# Shaping a minibinder for a MarR family regulator

A lone phenylalanine stood out at the target site, among isoleucines, arginines and a largely polar loop. The target was a MarR family DNA-binding transcriptional regulator from Actinomycetes, and the binder was a helical miniprotein of 73 residues.

Target sequence: MGESECDHGRDDVTEAFDEVIRLMIRHLNDHGGLTFPAITCLGRLYRDGPARLTALAAAVGASQPSTSQLVQRLERQGLVARVRDPQDGRASLIVLSDAGRTLVANRLRERHDRLTELLATLSPEDDASLRLAMQVIRPIVRRLTETARRSEAQAGS

Starting binder: QSALSELLDRSFDVIEDAKEDGGLTKSEVKDMVKEVFKEVSAEGPLSEDELEYARHNVKLYFDVVFPGDDDDQ

The two are predicted to dock like this:
Amino acid sequence: MGESECDHGRDDVTEAFDEVIRLMIRHLNDHGGLTFPAITCLGRLYRDGPARLTALAAAVGASQPSTSQLVQRLERQGLVARVRDPQDGRASLIVLSDAGRTLVANRLRERHDRLTELLATLSPEDDASLRLAMQVIRPIVRRLTETARRSEAQAGS
Amino acid sequence: QSALSELLDRSFDVIEDAKEDGGLTKSEVKDMVKEVFKEVSAEGPLSEDELEYARHNVKLYFDVVFPGDDDDQ
């Protein structure tokens, strides 16, 4: 009986996360336009700035030759450019162009706007409850994210 | 609507309908999703990048709806 109660409580938390994830995957993602490797590549450059090809390959989870082909396509589309690495003049960095930065920013804004529209349909009570719940779970999720990163680093070695 | 968008929507619908109806194993639902991929690919070309995007997102969705080990028994 104690195992059932404990499992039931964990199932409720897991189900809540699953519902949020399904909402995000199906209704908050932009399914048109760029491929997953392209979005991942541009997103990494947006968040963390200029990168060498090796760093982009790691972020995309692909080989360096495949990532090089992706970067060439993005460069032809005017979304990225190559510049010399100021720390090592023999190396190149990949950077977002102005068009690439605008594309990523617009995609993030569109996702935010869709979520905001959905949140605006809530009753005042549900809105207040959700805001309080989010204040509670944000630091917990950050800690879970850090734990997951440590586990992946240990398994990957 | 693009072929990629159609592939995703049909695959998500298969997964949701299977969860709601019940009575299908994970393996049977996976086979139904594979059939959607075959059908949409036959109707129009999808690039390898588009297929990889779809596989990734459909797998994430499937794993959320049908939690558990990929080697489910």

All structures and binding changes here were computed, and none was measured. Each design was made by mutating the incumbent, the best binder so far, and was then compared with it.

## 1. Asp21Ser

Asp21Ser removed a negative charge from the binder's first helix. The aspartate's partners were unknown, because the starting binder could not be placed reliably on the target.

The mutation was expected to enhance affinity, and this design became the incumbent. Ser21 made no lasting contact with the target, so its contacts did not explain the gain.

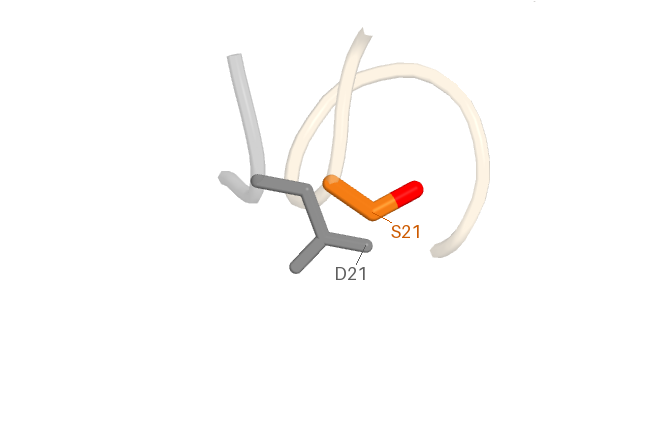
Asp21Ser, with the old side chain gray and the new one orange; target residues, blue in close-ups, were too distant to draw. Each close-up shows one of several predicted models, with close polar atoms joined by dashes; some don't hold up in repeat predictions, and the text doesn't count them.

## 2. Tyr61Glu

In the binder's third helix, Tyr61 rested against the target's Arg22, Ile25 and Arg26. Replacing it with glutamate made the design far less likely to bind, by the model, and left no dependable pose. An acid might seem a natural partner for arginines, but the ring probably offered something glutamate lacked: a broad surface covering the isoleucine and the arginines' hydrocarbon stems.

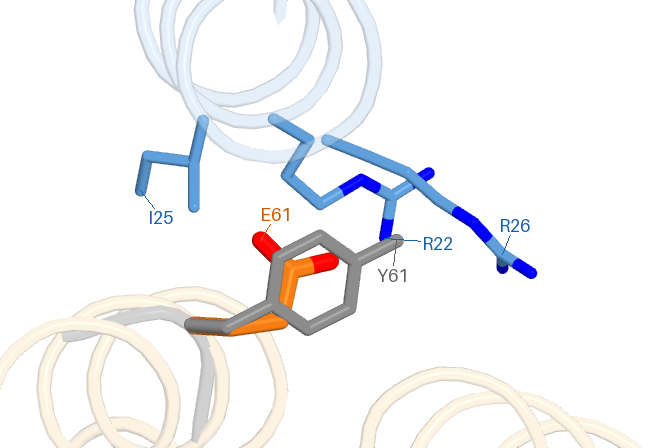
Tyr61Glu, overlaid on the incumbent's pose beside target Arg22, Ile25 and Arg26.

## 3. Ser5Leu and Asn57Ile

Two polar binder residues became hydrophobic. Ser5, in helix 1, had no regular partner, while Asn57, in helix 3, hydrogen-bonded to the target's Asn29.

The pair was expected to reduce affinity, and the binder's placement became uncertain. Isoleucine, which branches close to the backbone, may have given up the hydrogen bond without fitting well enough to compensate, although Leu5 could also have been responsible.

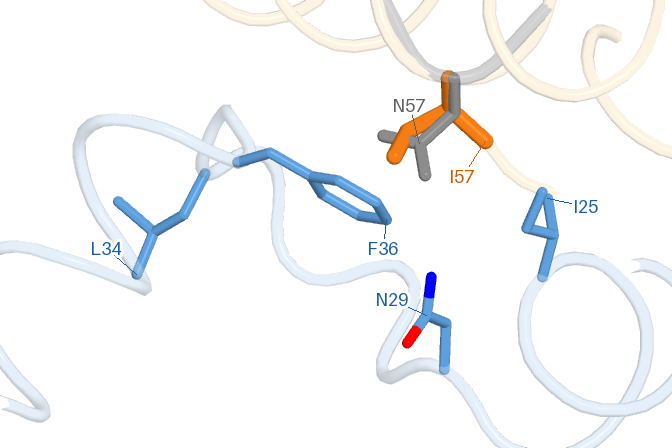
Asn57Ile on the incumbent's pose, with target Ile25, Asn29, Leu34 and Phe36.

## 4. Glu16Lys

Glu16Lys reversed the charge of a helix 1 residue that formed a salt bridge with the target's Arg22. Predicted affinity fell sharply, and no clear binding arrangement emerged. The likely cause was electrostatic, since lysine replaced an attraction with a repulsion beside the target's arginines.

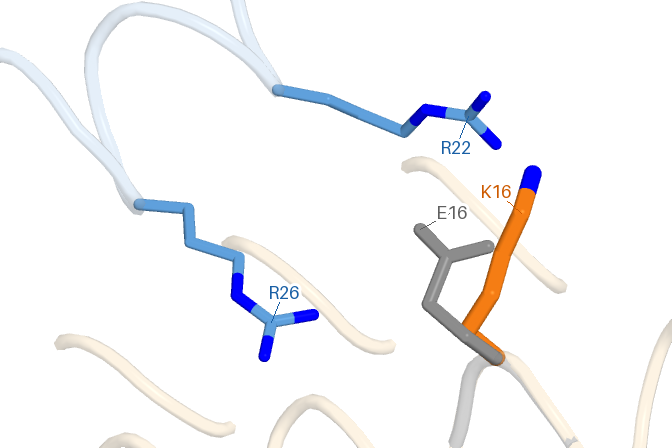
Glu16Lys on the incumbent's pose, near target Arg22 and Arg26.

## 5. Phe12Gln, Glu16Tyr, Asp49Ser and Glu52Ser

On binder helix 1, Phe12 lay against the target's Ile25 and Arg26, and Glu16 paired with its Arg22. On helix 3, Asp49 grazed the target's Gly33 and Arg73, and Glu52 leaned on its Thr35.

With all four replaced, the model judged binding much less likely and settled on no pose. Losing an aromatic ring and three acids plausibly weakened both packing and charge attraction, but no single mutation could be blamed.

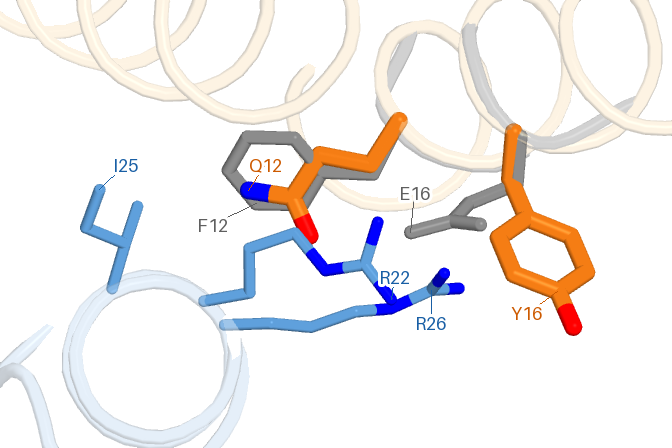
Phe12Gln and Glu16Tyr on the incumbent's pose, with target Arg22, Ile25 and Arg26.

## 6. Ser5Arg, Phe12Tyr, Arg55Tyr and Asp70Pro

Of these binder positions, only Phe12 consistently touched the target, at Ile25 and Arg26. Ser5 sat in helix 1, Arg55 in helix 3 and Asp70 in the tail.

Expected affinity was essentially unchanged, and the mutations were not kept. Tyr12 preserved the ring's contacts, Arg5 hydrogen-bonded to the backbone of target Arg26, and the binder's Leu60 settled against target Ile25. Position 12 apparently accepted either aromatic residue, at least in this combination.

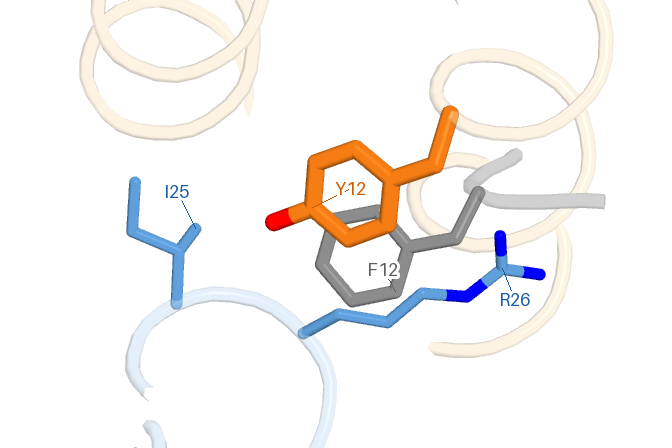
Phe12Tyr beside target Ile25 and Arg26.

## 7. Asp13Thr and Tyr53Phe

Asp13, in binder helix 1, formed a salt bridge with target Arg26. Tyr53, in helix 3, hydrogen-bonded to the backbone of target Asp30 and nestled against His31 and Leu34 in the same loop.

Together the mutations were expected to reduce affinity greatly, and the complex could not be modelled with confidence. Threonine lacked the charge for the salt bridge and phenylalanine lacked the hydroxyl for hydrogen bonding, so either loss might have mattered.

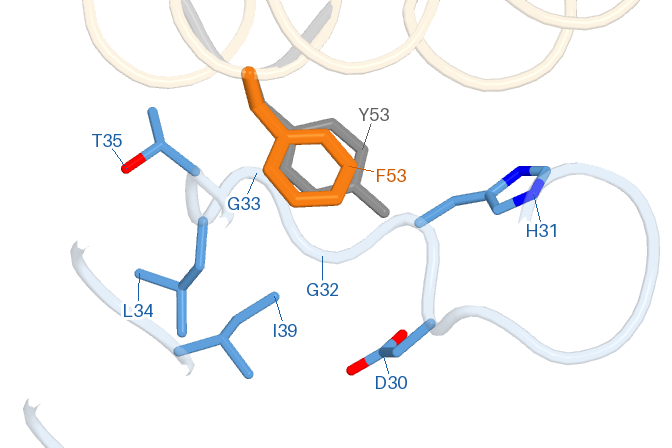
Tyr53Phe on the incumbent's pose, with target Asp30 through Thr35 and Ile39.

## 8. Leu60Phe

Leu60, in binder helix 3, only brushed the target's Ile25 and Phe36, and phenylalanine put a larger hydrophobic group there. By the model, this design was less likely to bind, and its pose was unreliable. A rigid, flat ring perhaps had a shape that this patch could not accommodate, despite its compatible chemistry.

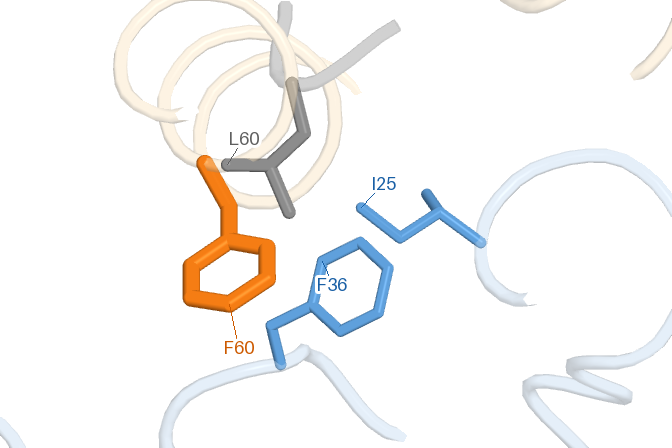
Leu60Phe with target Ile25 and Phe36.

## 9. Leu4Lys, Glu50Gln, Asn57Leu and Leu60Met

Leu4, in binder helix 1, lay against target His31. In helix 3, Glu50 skimmed target Gly33, Asn57 hydrogen-bonded to target Asn29, and Leu60 lightly touched target Ile25 and Phe36.

This combination was expected to enhance affinity greatly, and all four mutations entered the incumbent. Lys4 hydrogen-bonded to the target backbone at Asp30 and Gly32, while Gln50 had no persistent partner. Leu57 and Met60 both pressed against target Ile25 and Phe36, with Leu57 also meeting Asn29. Elsewhere, binder Glu52 gained a hydrogen bond to the backbone of target Phe36, and binder Tyr53 shifted its packing from target His31 to Asp30.

Better burial of the hydrophobic patch and a firmer hold on the loop were both plausible explanations, which this design alone could not separate.

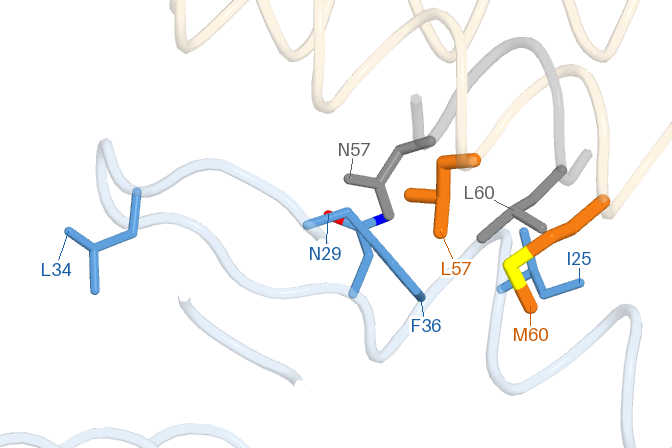
Asn57Leu and Leu60Met among target Ile25, Asn29, Leu34 and Phe36.

## 10. Glu16Asp and Glu52Asp

Two binder acids were each shortened by one carbon. In the new incumbent, Glu16 just reached target Arg22 and Arg26, while Glu52 rested on target Thr35 and hydrogen-bonded to the adjacent Phe36 backbone.

Binding became far less likely in the model, with no trustworthy pose. Because the charges were preserved, reach probably mattered at one or both positions, though aspartate's weaker preference for helices could have contributed.

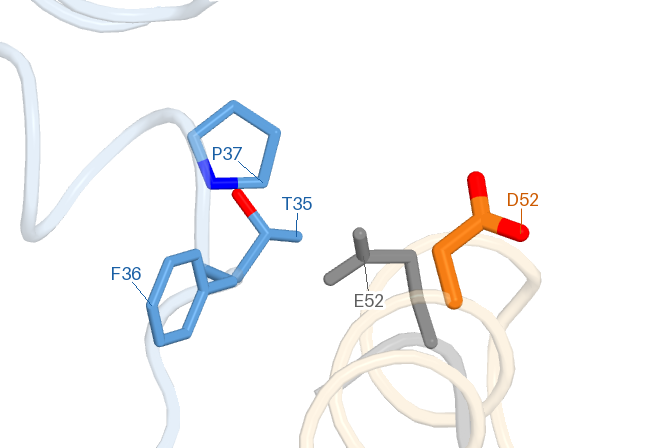
Glu52Asp on the incumbent's pose, beside target Thr35, Phe36 and Pro37.

## 11. Glu52Met

Here binder Glu52 alone, the partner of target Thr35 and the Phe36 backbone, gave way to an uncharged side chain of similar length. A large reduction in affinity was predicted. Met52 still lay against Thr35, but the hydrogen bond was gone, suggesting that packing could not substitute for glutamate's polar tip.

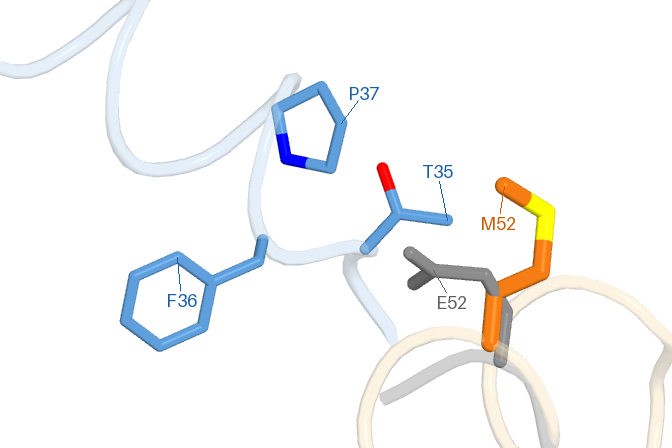
Glu52Met with target Thr35, Phe36 and Pro37.

## 12. Glu16Trp, Glu52Ile, Tyr53Gln and His56Leu

Binder Glu16 bordered the target's arginines, and Glu52 engaged its Thr35 and Phe36. Binder Tyr53 touched target Asn29, Asp30, Phe36 and Ile39 and hydrogen-bonded to the Asp30 backbone, while His56, a turn further along helix 3, leaned on target Phe36.

The model found the resulting design much less likely to bind and could not position it securely. Design 11 made the loss of Glu52 a reasonable suspect, without clearing the other mutations.

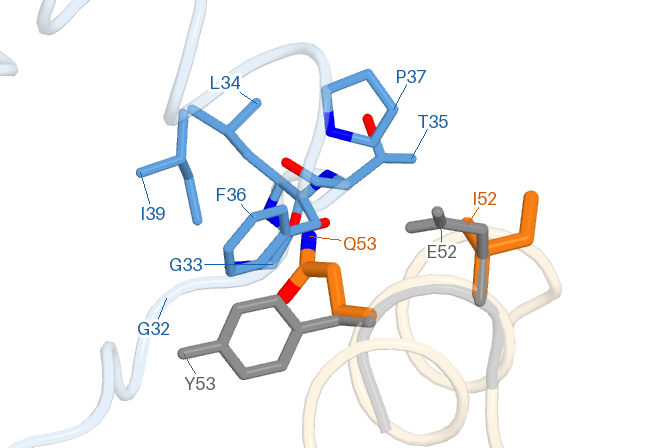
Tyr53Gln and Glu52Ile on the incumbent's pose, with target Gly32 through Pro37 and Ile39.

## 13. Leu57Asn

Leu57Asn restored the binder's original residue where leucine had contacted target Ile25, Asn29 and Phe36. The reversal was expected to reduce affinity steeply.

Asn57 only grazed those residues, and the hydrogen bonds from binder Lys4 and Glu52 to the target backbone disappeared. This isolated Leu57 as an important part of design 9. Its hydrophobic packing probably seated the binder so that polar contacts could form elsewhere.

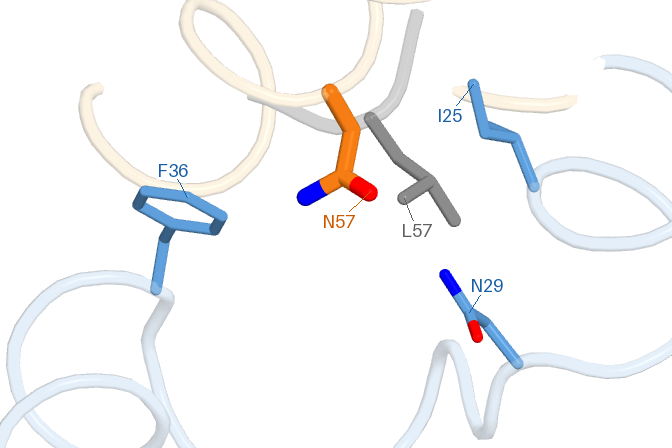
Leu57Asn beside target Ile25, Asn29 and Phe36.

## 14. Asp49Thr and Tyr61Glu

Early in binder helix 3, Asp49 now touched target Thr35 and formed a salt bridge with target Arg73. Further along, Tyr61 covered target Arg22 and Ile25.

Mutating both made binding far less likely, by the model, and left the pose unresolved. Tyr61Glu had been damaging alone in design 2, so this result said little about Asp49.

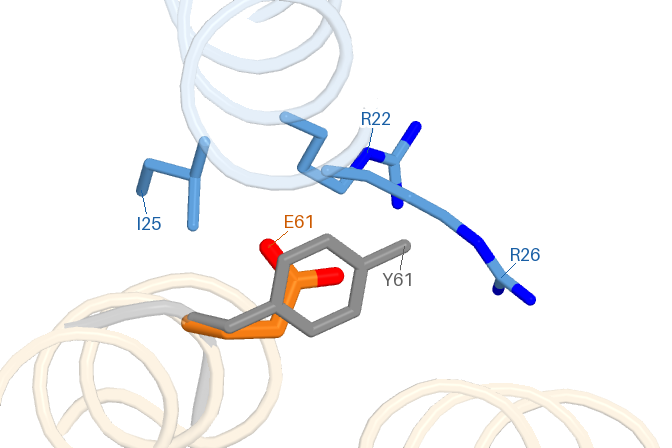
Tyr61Glu on the incumbent's pose, near target Arg22, Ile25 and Arg26.

## 15. Asp13Met

Asp13Met exchanged the binder's salt-bridge partner for target Arg26 with a flexible, nonpolar residue. Computed affinity dropped heavily, and no convincing complex remained. Methionine could in principle lie along an arginine's stem, but this position appeared to need the charge pairing, which was also missing in design 7.

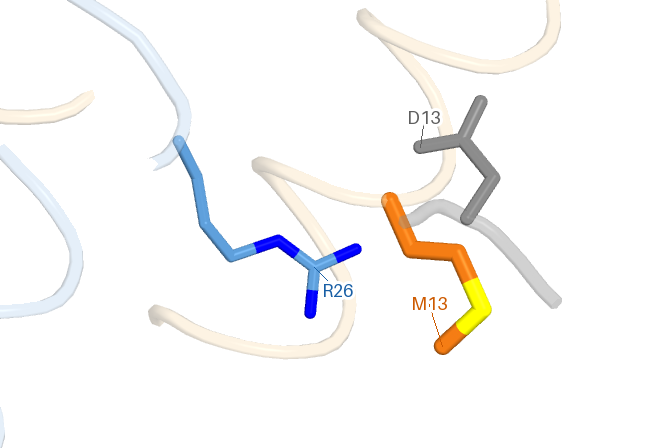
Asp13Met with target Arg26.

## 16. Gln1Ser and Ser5Gln

Neither Gln1, at the binder's amino terminus, nor Ser5, in helix 1, had a stable target contact. Swapping their identities was expected to enhance affinity, and both mutations were carried forward.

Ser1 remained unengaged, but Gln5 hydrogen-bonded to target Asn29 and lay against target His31. Glutamine's longer reach toward the loop was the likelier explanation, although neither mutation was tested alone.

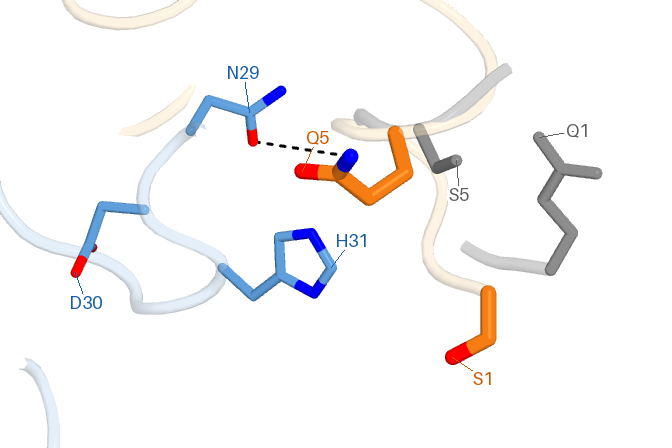
Ser5Gln and Gln1Ser, with target Asn29, Asp30 and His31.

## 17. Tyr53Gln and Met60Val

Binder Tyr53 hydrogen-bonded to the backbone of target Asp30 and rested against that residue, Phe36 and Ile39. Binder Met60 spanned target Ile25 and Phe36.

With glutamine and valine in their places, the design was far less likely to bind, by the model, and had no well-defined pose. Both mutations plausibly removed cover from target Phe36, one by losing a ring and the other by shortening a side chain, but their shares were unknown.

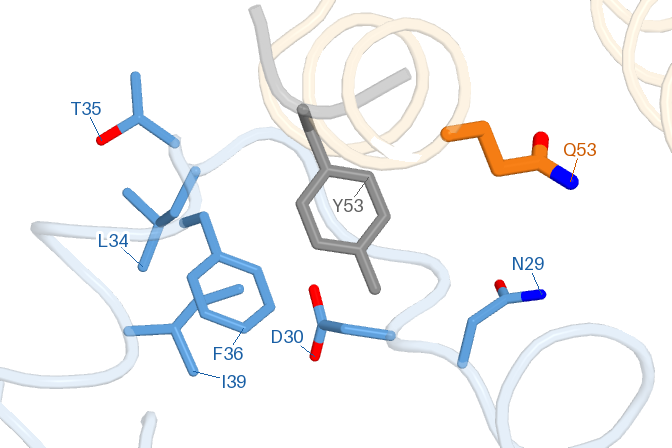
Tyr53Gln on the incumbent's pose, with target Asn29, Asp30, Leu34, Thr35, Phe36 and Ile39.

## What the target wanted from a binder

Design 16 was the best overall, carrying Gln1Ser, Leu4Lys, Ser5Gln, Asp21Ser, Glu50Gln, Asn57Leu and Leu60Met. It had a confidently predicted interface and was far more likely to bind than the starting design, by the model.

Final binder: SSAKQELLDRSFDVIEDAKESGGLTKSEVKDMVKEVFKEVSAEGPLSEDQLEYARHLVKMYFDVVFPGDDDDQ

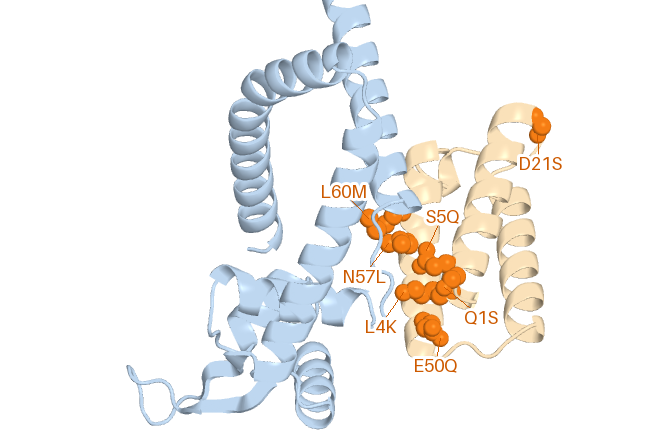
The final complex, with the target pale blue, the binder pale orange and side chains that differ from the start as orange spheres.

The predictions favored a hydrophobic center over the target's Ile25 and Phe36, supplied by binder Leu57 and Met60, with the clearest evidence for Leu57. Binder rings surrounded it: Phe12, where tyrosine seemed tolerated, along with Tyr53, His56 and Tyr61. Binder Val64 extended the packing to target Asp18 and Arg22 but was never varied.

Around that center, the predictions favored acids at binder positions 13 and 16, facing target Arg26 and Arg22, and a glutamate at 52 reaching the backbone of target Phe36. The target's loop from Asn29 to Gly32 was best met by long hydrogen-bonding side chains, here binder Lys4, Gln5 and Tyr53.

The changes to avoid, by the model, were removing the charge at binder position 13 or 52, reversing it at 16, shortening both interface glutamates, and placing asparagine at 57, phenylalanine at 60 or glutamate at 61.